# Substitutions in an antibody Fv designed against BtrW

The target was the serine/threonine-protein kinase BtrW from Eggerthella.

Target sequence (residues named without a prefix): MQTCTMRIEAALGNEPAVQRFLTEALGTTECPPKARKELRLAVEELFVNVARYAYDPGSGDVEVSVSLASDGCGARVVLRDGGVPFDPFGHADPEAPRSVEETPIGGLGIMMVKRLMDAHSYRYVDGCNEVTIAKRW

Starting Fv (heavy chain H: and light chain L:, each numbered sequentially): VH: QVELVQSGAEVKKPGESLKISCKGSGYRIVEVSIGWVRQAPGKGLEWMGEIWIYFLITEYSPSFQGQVTISADKSISTAYLQWSSLKASDTAMYYCARSEFGEHYFDYWGQGTLVTVSS VL: DIALTQPASVSGSPGQSITISCTGTSSGNIRGTYVSWYQQHPGKAPKLMIYEDNKRPSGVSNRFSGSKSGNTASLTISGLQAEDEADYYCSSYDSSKFESVFGGGTKLTVL

A model of the two together, with the target as the first chain:
């Protein structure tokens, strides 16, 4: 099975590079535009959470792996980071009330990741957070 | 309630093709993966690979990459293990086993399929 | 790459406790992975006995316990009984390669 992996510093400015990597990996398939956009939004949310919170204060890497379905109609994406243990799916209750100005700009939220993906999981193993999402089209 | 039922024993000659099956029930296929495990006569367990049936995403052990094909039919919750050209060294018991999505241990096992390859 | 080494055999008398070891290599250690353990009676499919180093599935006797210290995982069977005579395999998962690995197996002989 073909799996492509990128290791990059978990910094907000690197999100475009992660998106290019994801797009290139999916480009070997006939991934529909809708599914591609949904995967990009999900990966954006997960990566941004790592960049903002996993190593704050400080810095560290994230490893992003993309595996493709044998018929070209599905993908699995795994993000691993060595930051503080944090299960993004375990805290995905609806937002507490807050001002409009405090609403994250462009963020989809973990709730939308769970809605857009067919499966998700979280594990903390070997000092690493491991977040998995998968979608079929 | 969870059950994995494998196809029956096979007696084959070298060079022949073969496809064996593992049909699952008692769970939703989006929630699990099916692994294939080989056990040669008198030997230990060897992980061959794994498939997430709903997603059709497969992983292979390097030792078996290119030697077998792992596939599935989602509509009948069935995983397959397939050889295009059997060798005598493929004589073994083959098990399928289930893992929950995101977990990495096999909580339910099929009964096994004995494959015998001899001239 | 994770590789798991088990003793080929262990033995004990009814009522005793025995321990089966499972050790990673220096280049493929198990310090940060989870280990699971499987029991296999002759002619039967394997059965999960321990997962995530030390957890028991429902229906598995509390005589079976698991632990891990450094690069070695251990399966301990207390109050050894004749029906415990079987082969035992450890297994671990390499998250970076998406691969499961089994140890070579240990034959437990009772008395």
């Amino acid at each position: 099975m073909q799996t492509c992996t990128m290791r990059i510093e978990a910094a907000l400015g690197n999100e475009p590079a992660v998106q290019r990597f994801l797009t290139e990996a999916l480009g070997t398939t006939e991934c529909p535009p809708k599914a591609r956009k949904e995967l990009r939004l999900a990966v954006e949310e997960l990566f941004v959470n790592v960049a903002r919170y996993a190593y704050d204060p400080g810095s560290g890497d994230v490893e992003v792996s993309v595996s493709l379905a044998s018929d070209g109609c599905g993908a699995r994406v795994v993000l691993r980071d060595g930051g503080v243990p944090f299960d993004p799916f375990g805290h995905a209750d609806p937002e507490a009330p807050r001002s409009v100005e405090e609403t994250p700009i462009g963020g989809l939220g973990i709730m939308m990741v769970k809605r857009l993906m067919d499966a998700h999981s979280y594990r903390y193993v070997d000092g690493c957070n491991e977040v998995t999402i998968a979608k079929r089209w | 309630q969870v059950e994995l039922v494998q196809s029956g024993a096979e007696v084959k000659k070298p060079g022949e093709s073969l496809k064996i099956s593992c049909k699952g029930s008692g769970y939703r296929i989006v929630e699990v993966s099916i692994g294939w495990v080989r056990q040669a006569p008198g030997k230990g367990l060897e992980w061959m690979g794994e498939i997430w049936i709903y997603f059709l995403i497969t992983e292979y052990s390097p030792s078996f990459q290119g030697q077998v094909t792992i596939s599935a039919d989602k509509s009948i919750s069935t995983a397959y293990l397939q050889w295009s050209s059997l060798k005598a060294s493929d004589t073994a018991m083959y098990y399928c086993a289930r893992s929950e999505f995101g977990e990495h241990y096999f909580d339910y096992w099929g009964q096994g399929t004995l494959v015998t390859v001899s001239s | 790459d994770i590789a798991l080494t088990q003793p080929a055999s262990v033995s004990g008398s009814p009522g005793q406790s025995i321990t089966i070891s499972c050790t990673g290599t220096s280049s493929g250690n198990i310090r940060g992975t989870y280990v699971s353990w499987y029991q296999q009676h002759p002619g039967k499919a394997p059965k999960l006995m321990i997962y995530e180093d030390n957890k028991r599935p429902s229906g598995v006797s509390n005589r079976f316990s698991g632990s891990k210290s450094g690069n070695t995982a251990s399966l301990t069977i207390s109050g050894l009984q004749a029906e415990d005579e079987a082969d035992y395999y450890c297994s671990s998962y390499d998250s970076s390669k998406f691969e499961s690995v089994f140890g070579g197996g240990t034959k437990l002989t009772v008395l």

All structures and outcomes here are computational predictions, untested in the laboratory.

## 1. H:I57M

In the starting design, the first parent, H:I57 of CDR-H2 rested against A69, A75 and R76. With methionine there, the mutant ranked far worse and was dropped. It could not be placed reliably on the target, so its contacts were unknown. A flexible, unbranched chain may fill this site less well than isoleucine.

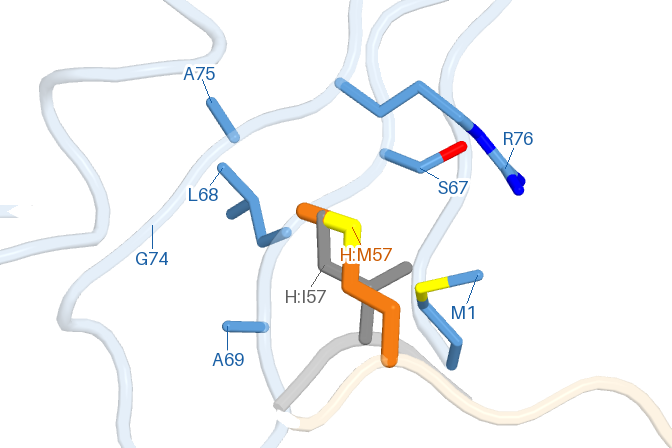
H:I57M near A69, A75 and R76, with the old side chain gray, the new one orange and target residues blue. Dashes in these pictures mark polar contacts in a single prediction; only those that persist from model to model count as bonds in the text.

## 2. L:T33D

L:T33 of CDR-L1 only grazed V125. Aspartate made the modelled interaction much stronger, and this mutant became the parent. L:D33 formed a salt bridge with R123, and that charge pairing probably drove the gain. Hydrogen bonds also appeared between L:Y34 and the Y124 backbone and between the H:L56 backbone and S70, while H:H104 eased away from R123 and L:F98 from V78.

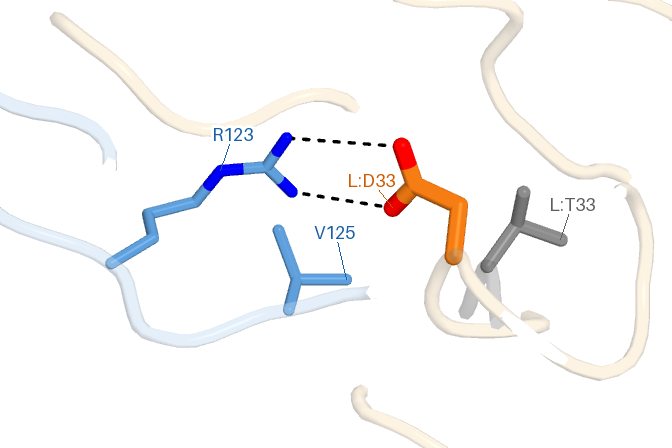
L:T33D with R123 and V125.

## 3. H:I57W/H:T58F/L:G28A

H:I57 lay against A69, A75 and R76, its neighbour H:T58 brushed M1, and L:G28 of CDR-L1 had no lasting contact. The mutant was a far poorer predicted binder than the parent. No dependable binding geometry emerged. Adjacent aromatic rings may have crowded CDR-H2, although no single substitution could be blamed.

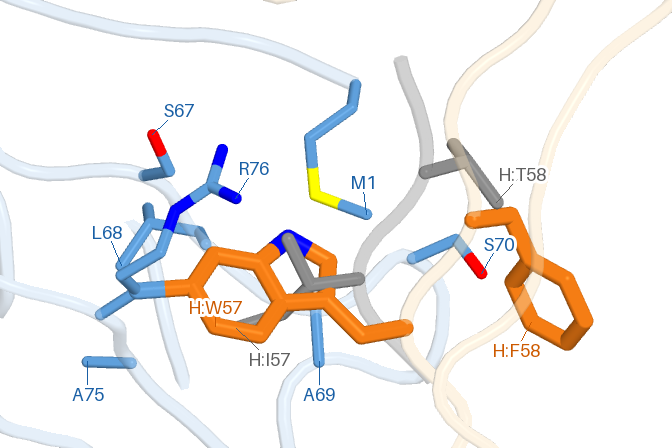
H:I57W/H:T58F with M1, A69, A75 and R76.

## 4. L:Y34Q

L:Y34 of CDR-L1 hydrogen-bonded to the Y124 backbone and leaned on V125. The glutamine mutant ranked worse. L:Q34 merely skimmed R123, Y124 and V125, and the L:D33 salt bridge disappeared, although H:H104 and L:F98 regained their packing with R123 and V78, respectively. The rigid tyrosine probably both gripped this strand and helped position the neighbouring aspartate.

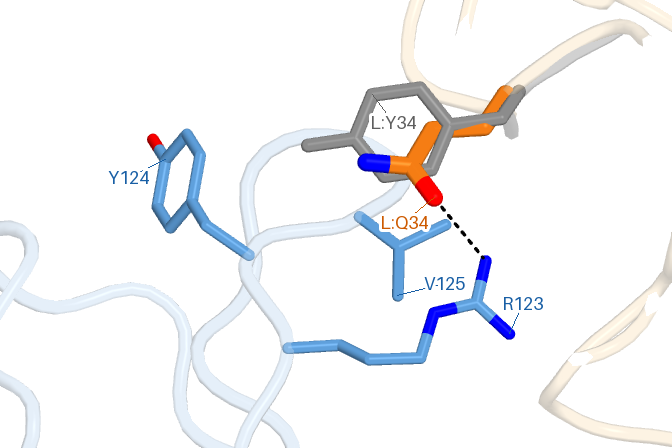
L:Y34Q beside R123, Y124 and V125.

## 5. H:F55W

H:F55 of CDR-H2 nestled among D118, A119, A134, K135 and R136, with a backbone hydrogen bond to R136. The modelled interaction became much weaker with tryptophan. The complex was too uncertain to interpret, but the larger double ring may not fit a space that accommodated phenylalanine.

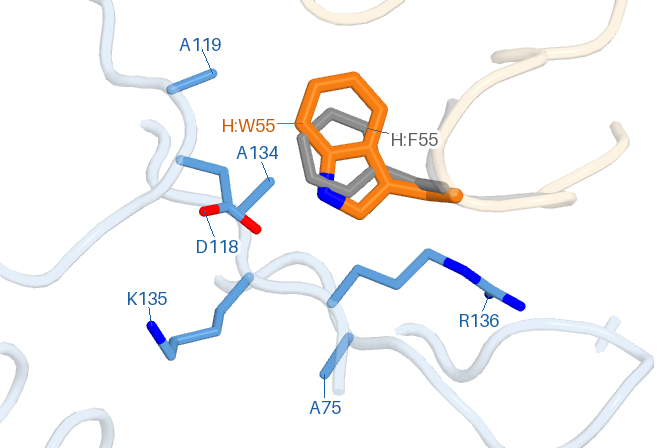
H:F55W among D118, A119, A134, K135 and R136.

## 6. H:F55R

Arginine replaced the same phenylalanine, removing the ring that covered A119 and A134. This mutant ranked far worse than the parent and had no reliable placement. Despite the nearby D118, a positive charge would probably sit badly over two alanines and beside K135 and R136.

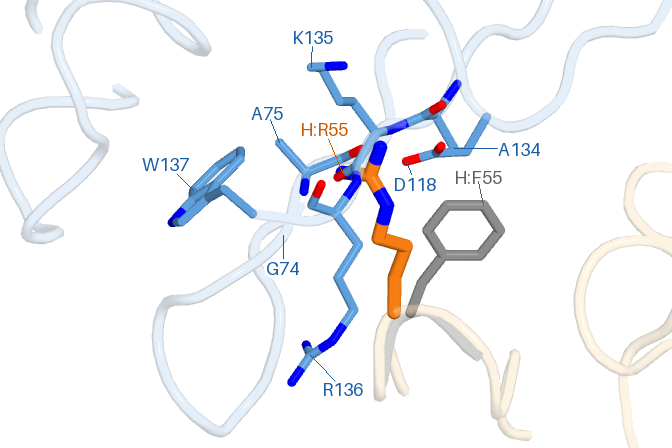
H:F55R laid onto the parent's pose, near D118, A134, K135 and R136.

## 7. H:V30L/H:Y54W/H:I57L

H:V30 of CDR-H1 contacted D118, H:Y54 of CDR-H2 lay against D118 and R136, and H:I57 met A69, A75 and R76. Changing all three gave a far poorer predicted binder, without a trustworthy complex. The new side chains were all hydrophobic, suggesting a problem of shape, though their effects could not be separated.

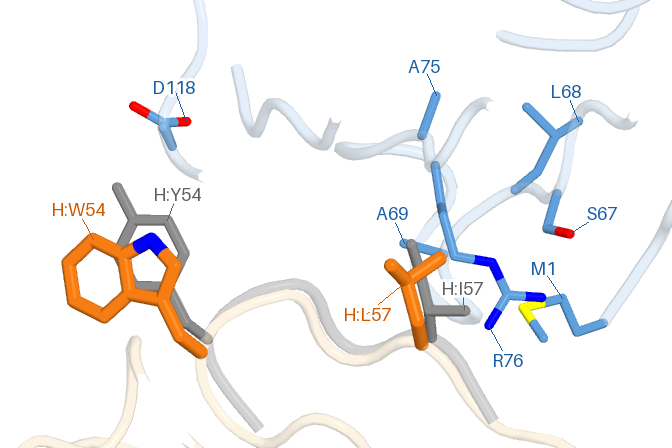
H:Y54W/H:I57L with A69, A75, R76 and D118.

## 8. H:H104F

H:H104 of CDR-H3 made only glancing contact with R123 and E130. Phenylalanine left the modelled interaction much weaker and the Fv's position uncertain. Such light contacts did not explain so large an effect; perhaps the polar histidine suited its charged surroundings or supported the loop.

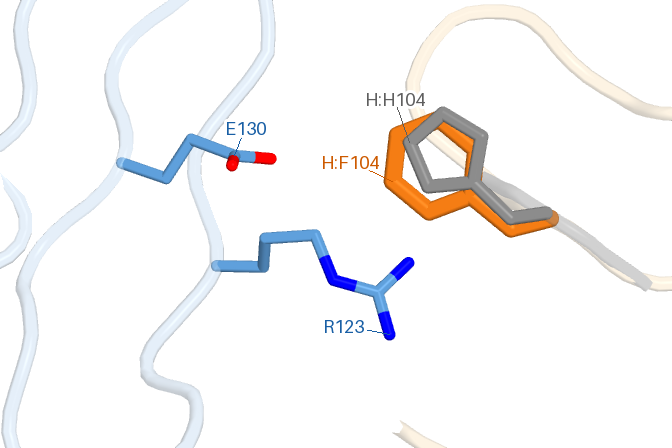
H:H104F near R123 and E130.

## 9. H:L56K

H:L56 of CDR-H2 hydrogen-bonded to S70 through its backbone and rested against D71 and R136. The lysine mutant ranked far worse. No credible bound arrangement was found. Lysine could in principle pair with D71, but repulsion from R136 or loss of leucine's packing may have mattered more.

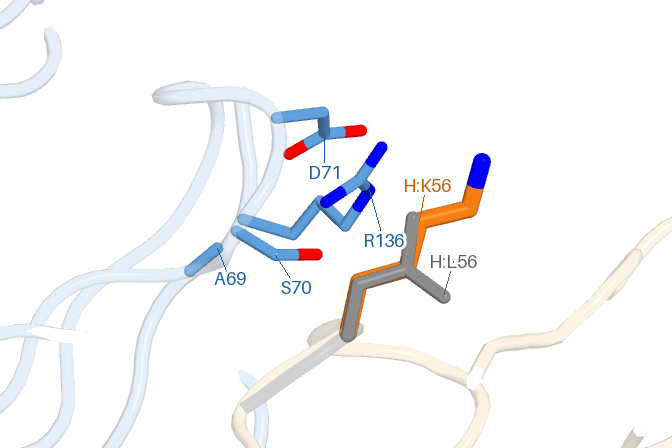
H:L56K with S70, D71 and R136.

## 10. L:S95R

L:S95 of CDR-L3 made a hydrogen bond to R80. Arginine gave a better predicted binder, which became the parent. L:R95 bonded to R80 through its backbone, lay along R80, V125 and C128, and hydrogen-bonded to the V125 backbone. The benefit probably came from its reach, since no new salt bridge appeared.

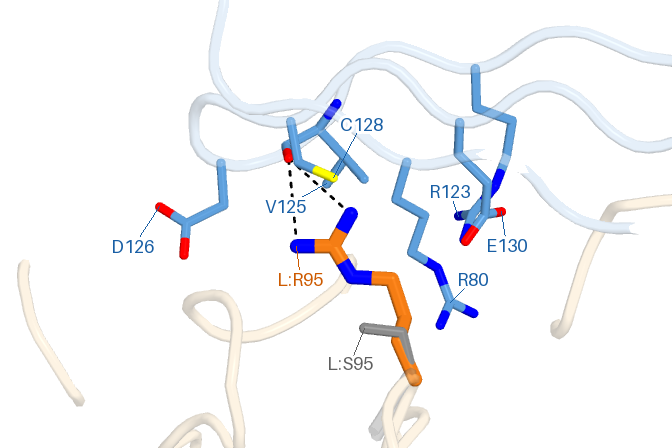
L:S95R with R80, V125 and C128.

## 11. H:F55W/L:Y34M/L:S96Q

H:F55 occupied the patch around A119 and A134, L:Y34 held Y124 and V125, and L:S96 of CDR-L3 grazed R80. Together the substitutions made the modelled interaction much weaker, leaving no contacts that could be trusted. H:F55W had been damaging alone and may have sufficed here; methionine also lacks tyrosine's hydrogen-bonding hydroxyl.

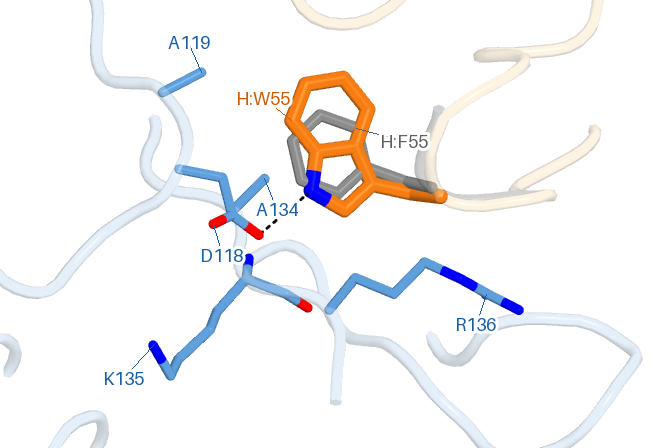
H:F55W with D118, A119, A134, K135 and R136.

## 12. H:Y54D

The ring of H:Y54 lay against D118 and R136. With aspartate, the mutant ranked far worse. H:D54 scarcely reached R136, and packing was lost between H:V30 and D118, H:L56 and R136, and H:F101 of CDR-H3 and A119. Instead, H:W52 met A119 and A134, and H:L56 met D71. Removing the ring and placing an acid near D118 probably unsettled the surrounding loops.

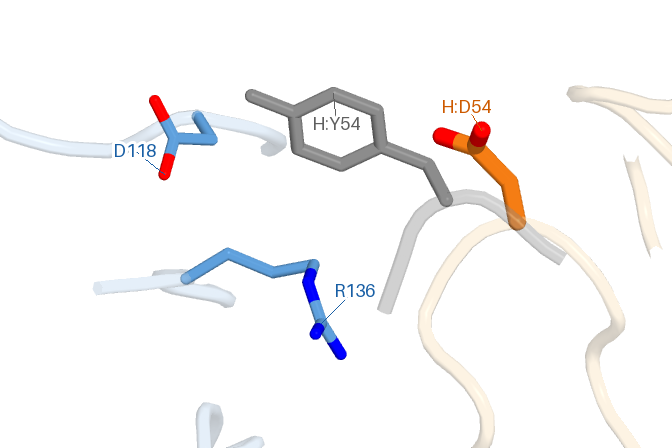
H:Y54D beside D118 and R136.

## 13. L:Y34R

Arginine replaced the tyrosine that bonded to the Y124 backbone and covered V125. The result was a far poorer predicted binder. L:R34 kept the hydrogen bond but lost the V125 packing and brought positive charge close to R123. L:R95 meanwhile traded its bond to R80 for a salt bridge with E130. As with glutamine, losing the ring probably hurt, and repulsion may have added to the cost.

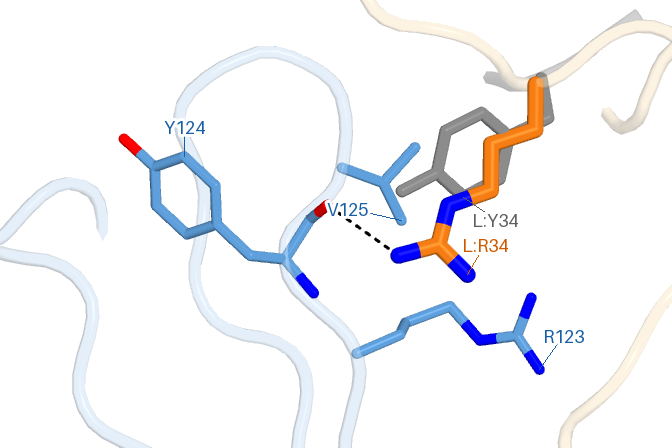
L:Y34R with R123, Y124 and V125.

## 14. L:N29D/L:R31S/L:N54S

In CDR-L1, L:R31 rested on D126, while L:N29, like L:N54 of CDR-L2, had no consistent target contact. The mutant ranked about level with the parent, which was retained. L:S31 only brushed D126 and the other two remained uninvolved, suggesting that the arginine's packing contributed little.

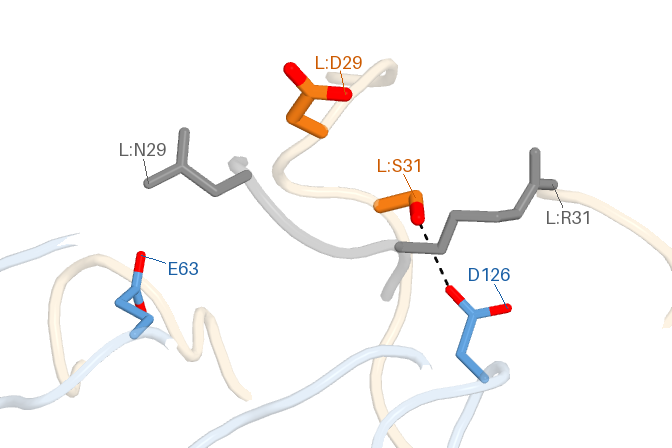
L:N29D/L:R31S with E63 and D126.

## 15. H:I29A/H:T58I/L:R31G

H:I29 of CDR-H1 had no lasting target contact, H:T58 grazed M1, and L:R31 lay on D126. The modelled interaction got stronger, and all three substitutions passed into the new parent. H:I58 lightly touched M1 and S70, neither H:A29 nor L:G31 engaged the target, and L:F98 lost its packing with T3. These contacts did not explain the gain, and no one substitution could be credited.

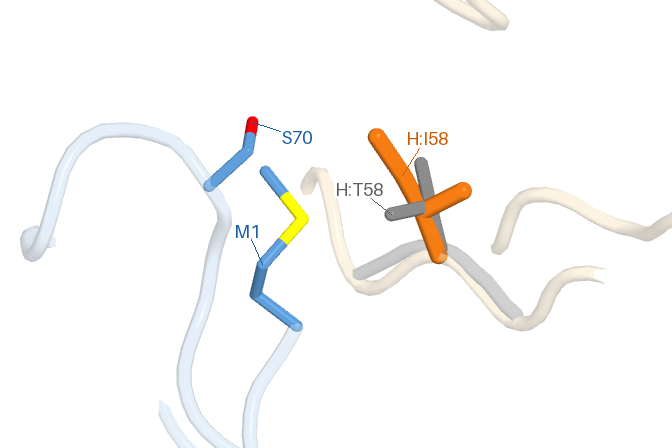
H:T58I near M1 and S70.

## 16. H:W52R/H:E103M/L:R95Y

H:W52 of CDR-H2 skimmed R76, H:E103 of CDR-H3 brushed R123, and L:R95 hydrogen-bonded with R80 and V125. This mutant ranked far worse and could not be positioned with confidence. Adding positive charge near R76, removing an acid near R123 and losing the arginine's bond to V125 could each have contributed.

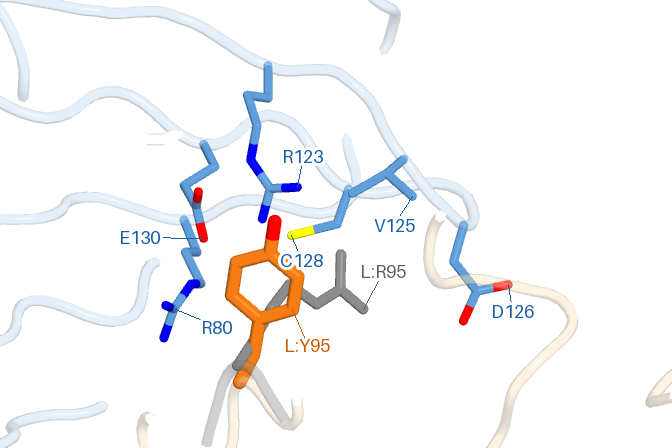
L:R95Y laid onto the parent's pose, with R80, V125 and C128.

## 17. L:D33F/L:R95L/L:F98L

L:D33 paired with R123 and touched V125, L:R95 linked R80 and V125, and L:F98 of CDR-L3 spread over S65, R76, V78 and R80. The mutant was a much poorer predicted binder. L:F33 made a backbone hydrogen bond to D126 but no salt bridge, L:L95 simply rested on R80, and L:L98 grazed T3, S67 and R76. H:E59 gained hydrogen bonds to T3 and S67, and H:L56 met D71, but the combined light-chain losses apparently outweighed these additions.

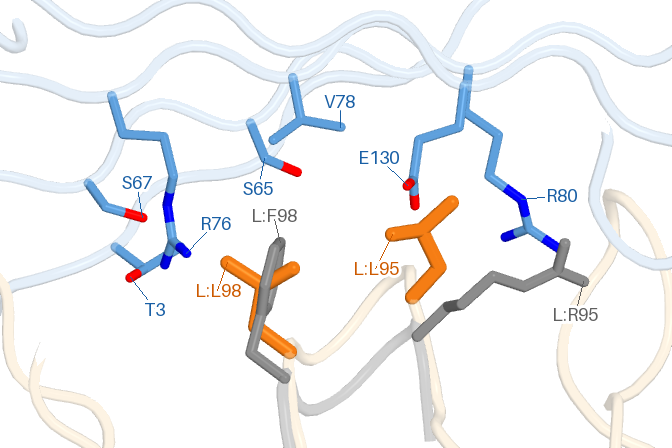
L:R95L/L:F98L with S65, R76, V78 and R80.

## What the predictions favored

Mutant 15 ranked best overall and was a far better predicted binder than the start. It carried H:I29A/H:T58I/L:R31G/L:T33D/L:S95R.

Final sequence: VH: QVELVQSGAEVKKPGESLKISCKGSGYRAVEVSIGWVRQAPGKGLEWMGEIWIYFLIIEYSPSFQGQVTISADKSISTAYLQWSSLKASDTAMYYCARSEFGEHYFDYWGQGTLVTVSS VL: DIALTQPASVSGSPGQSITISCTGTSSGNIGGDYVSWYQQHPGKAPKLMIYEDNKRPSGVSNRFSGSKSGNTASLTISGLQAEDEADYYCSSYDRSKFESVFGGGTKLTVL

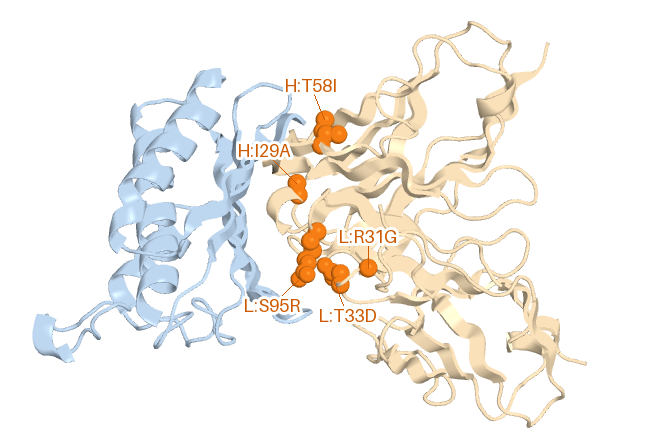
The whole final complex, with the target pale blue, the binder pale orange and side chains that differ from the start as orange spheres.

On this largely β-stranded surface, the predictions favored closely fitted hydrophobic side chains in CDR-H2: H:Y54 against D118 and R136, the single ring of H:F55 over A119 and A134, H:L56 beside R136 with its backbone bonded to S70, and branched H:I57 against A69, A75 and R76. H:V30 added packing on D118. H:F101 covered A119 to S121, T132 and A134, and H:E59 paired with R76, though neither binder residue was varied.

In the light chain, they favored an acid at L:33 facing R123, tyrosine at L:34 along Y124 and V125, and arginine at L:95 reaching the V125 backbone. The ring of L:F98 supplied broad packing, although its contribution was never isolated.

The predictions argued against enlarging H:F55, reshaping H:I57, putting charges at H:54 to H:56, or placing a positive residue at L:34 beside R123. They also disfavored phenylalanine at H:104, showing that a lightly contacting residue is not necessarily free to change.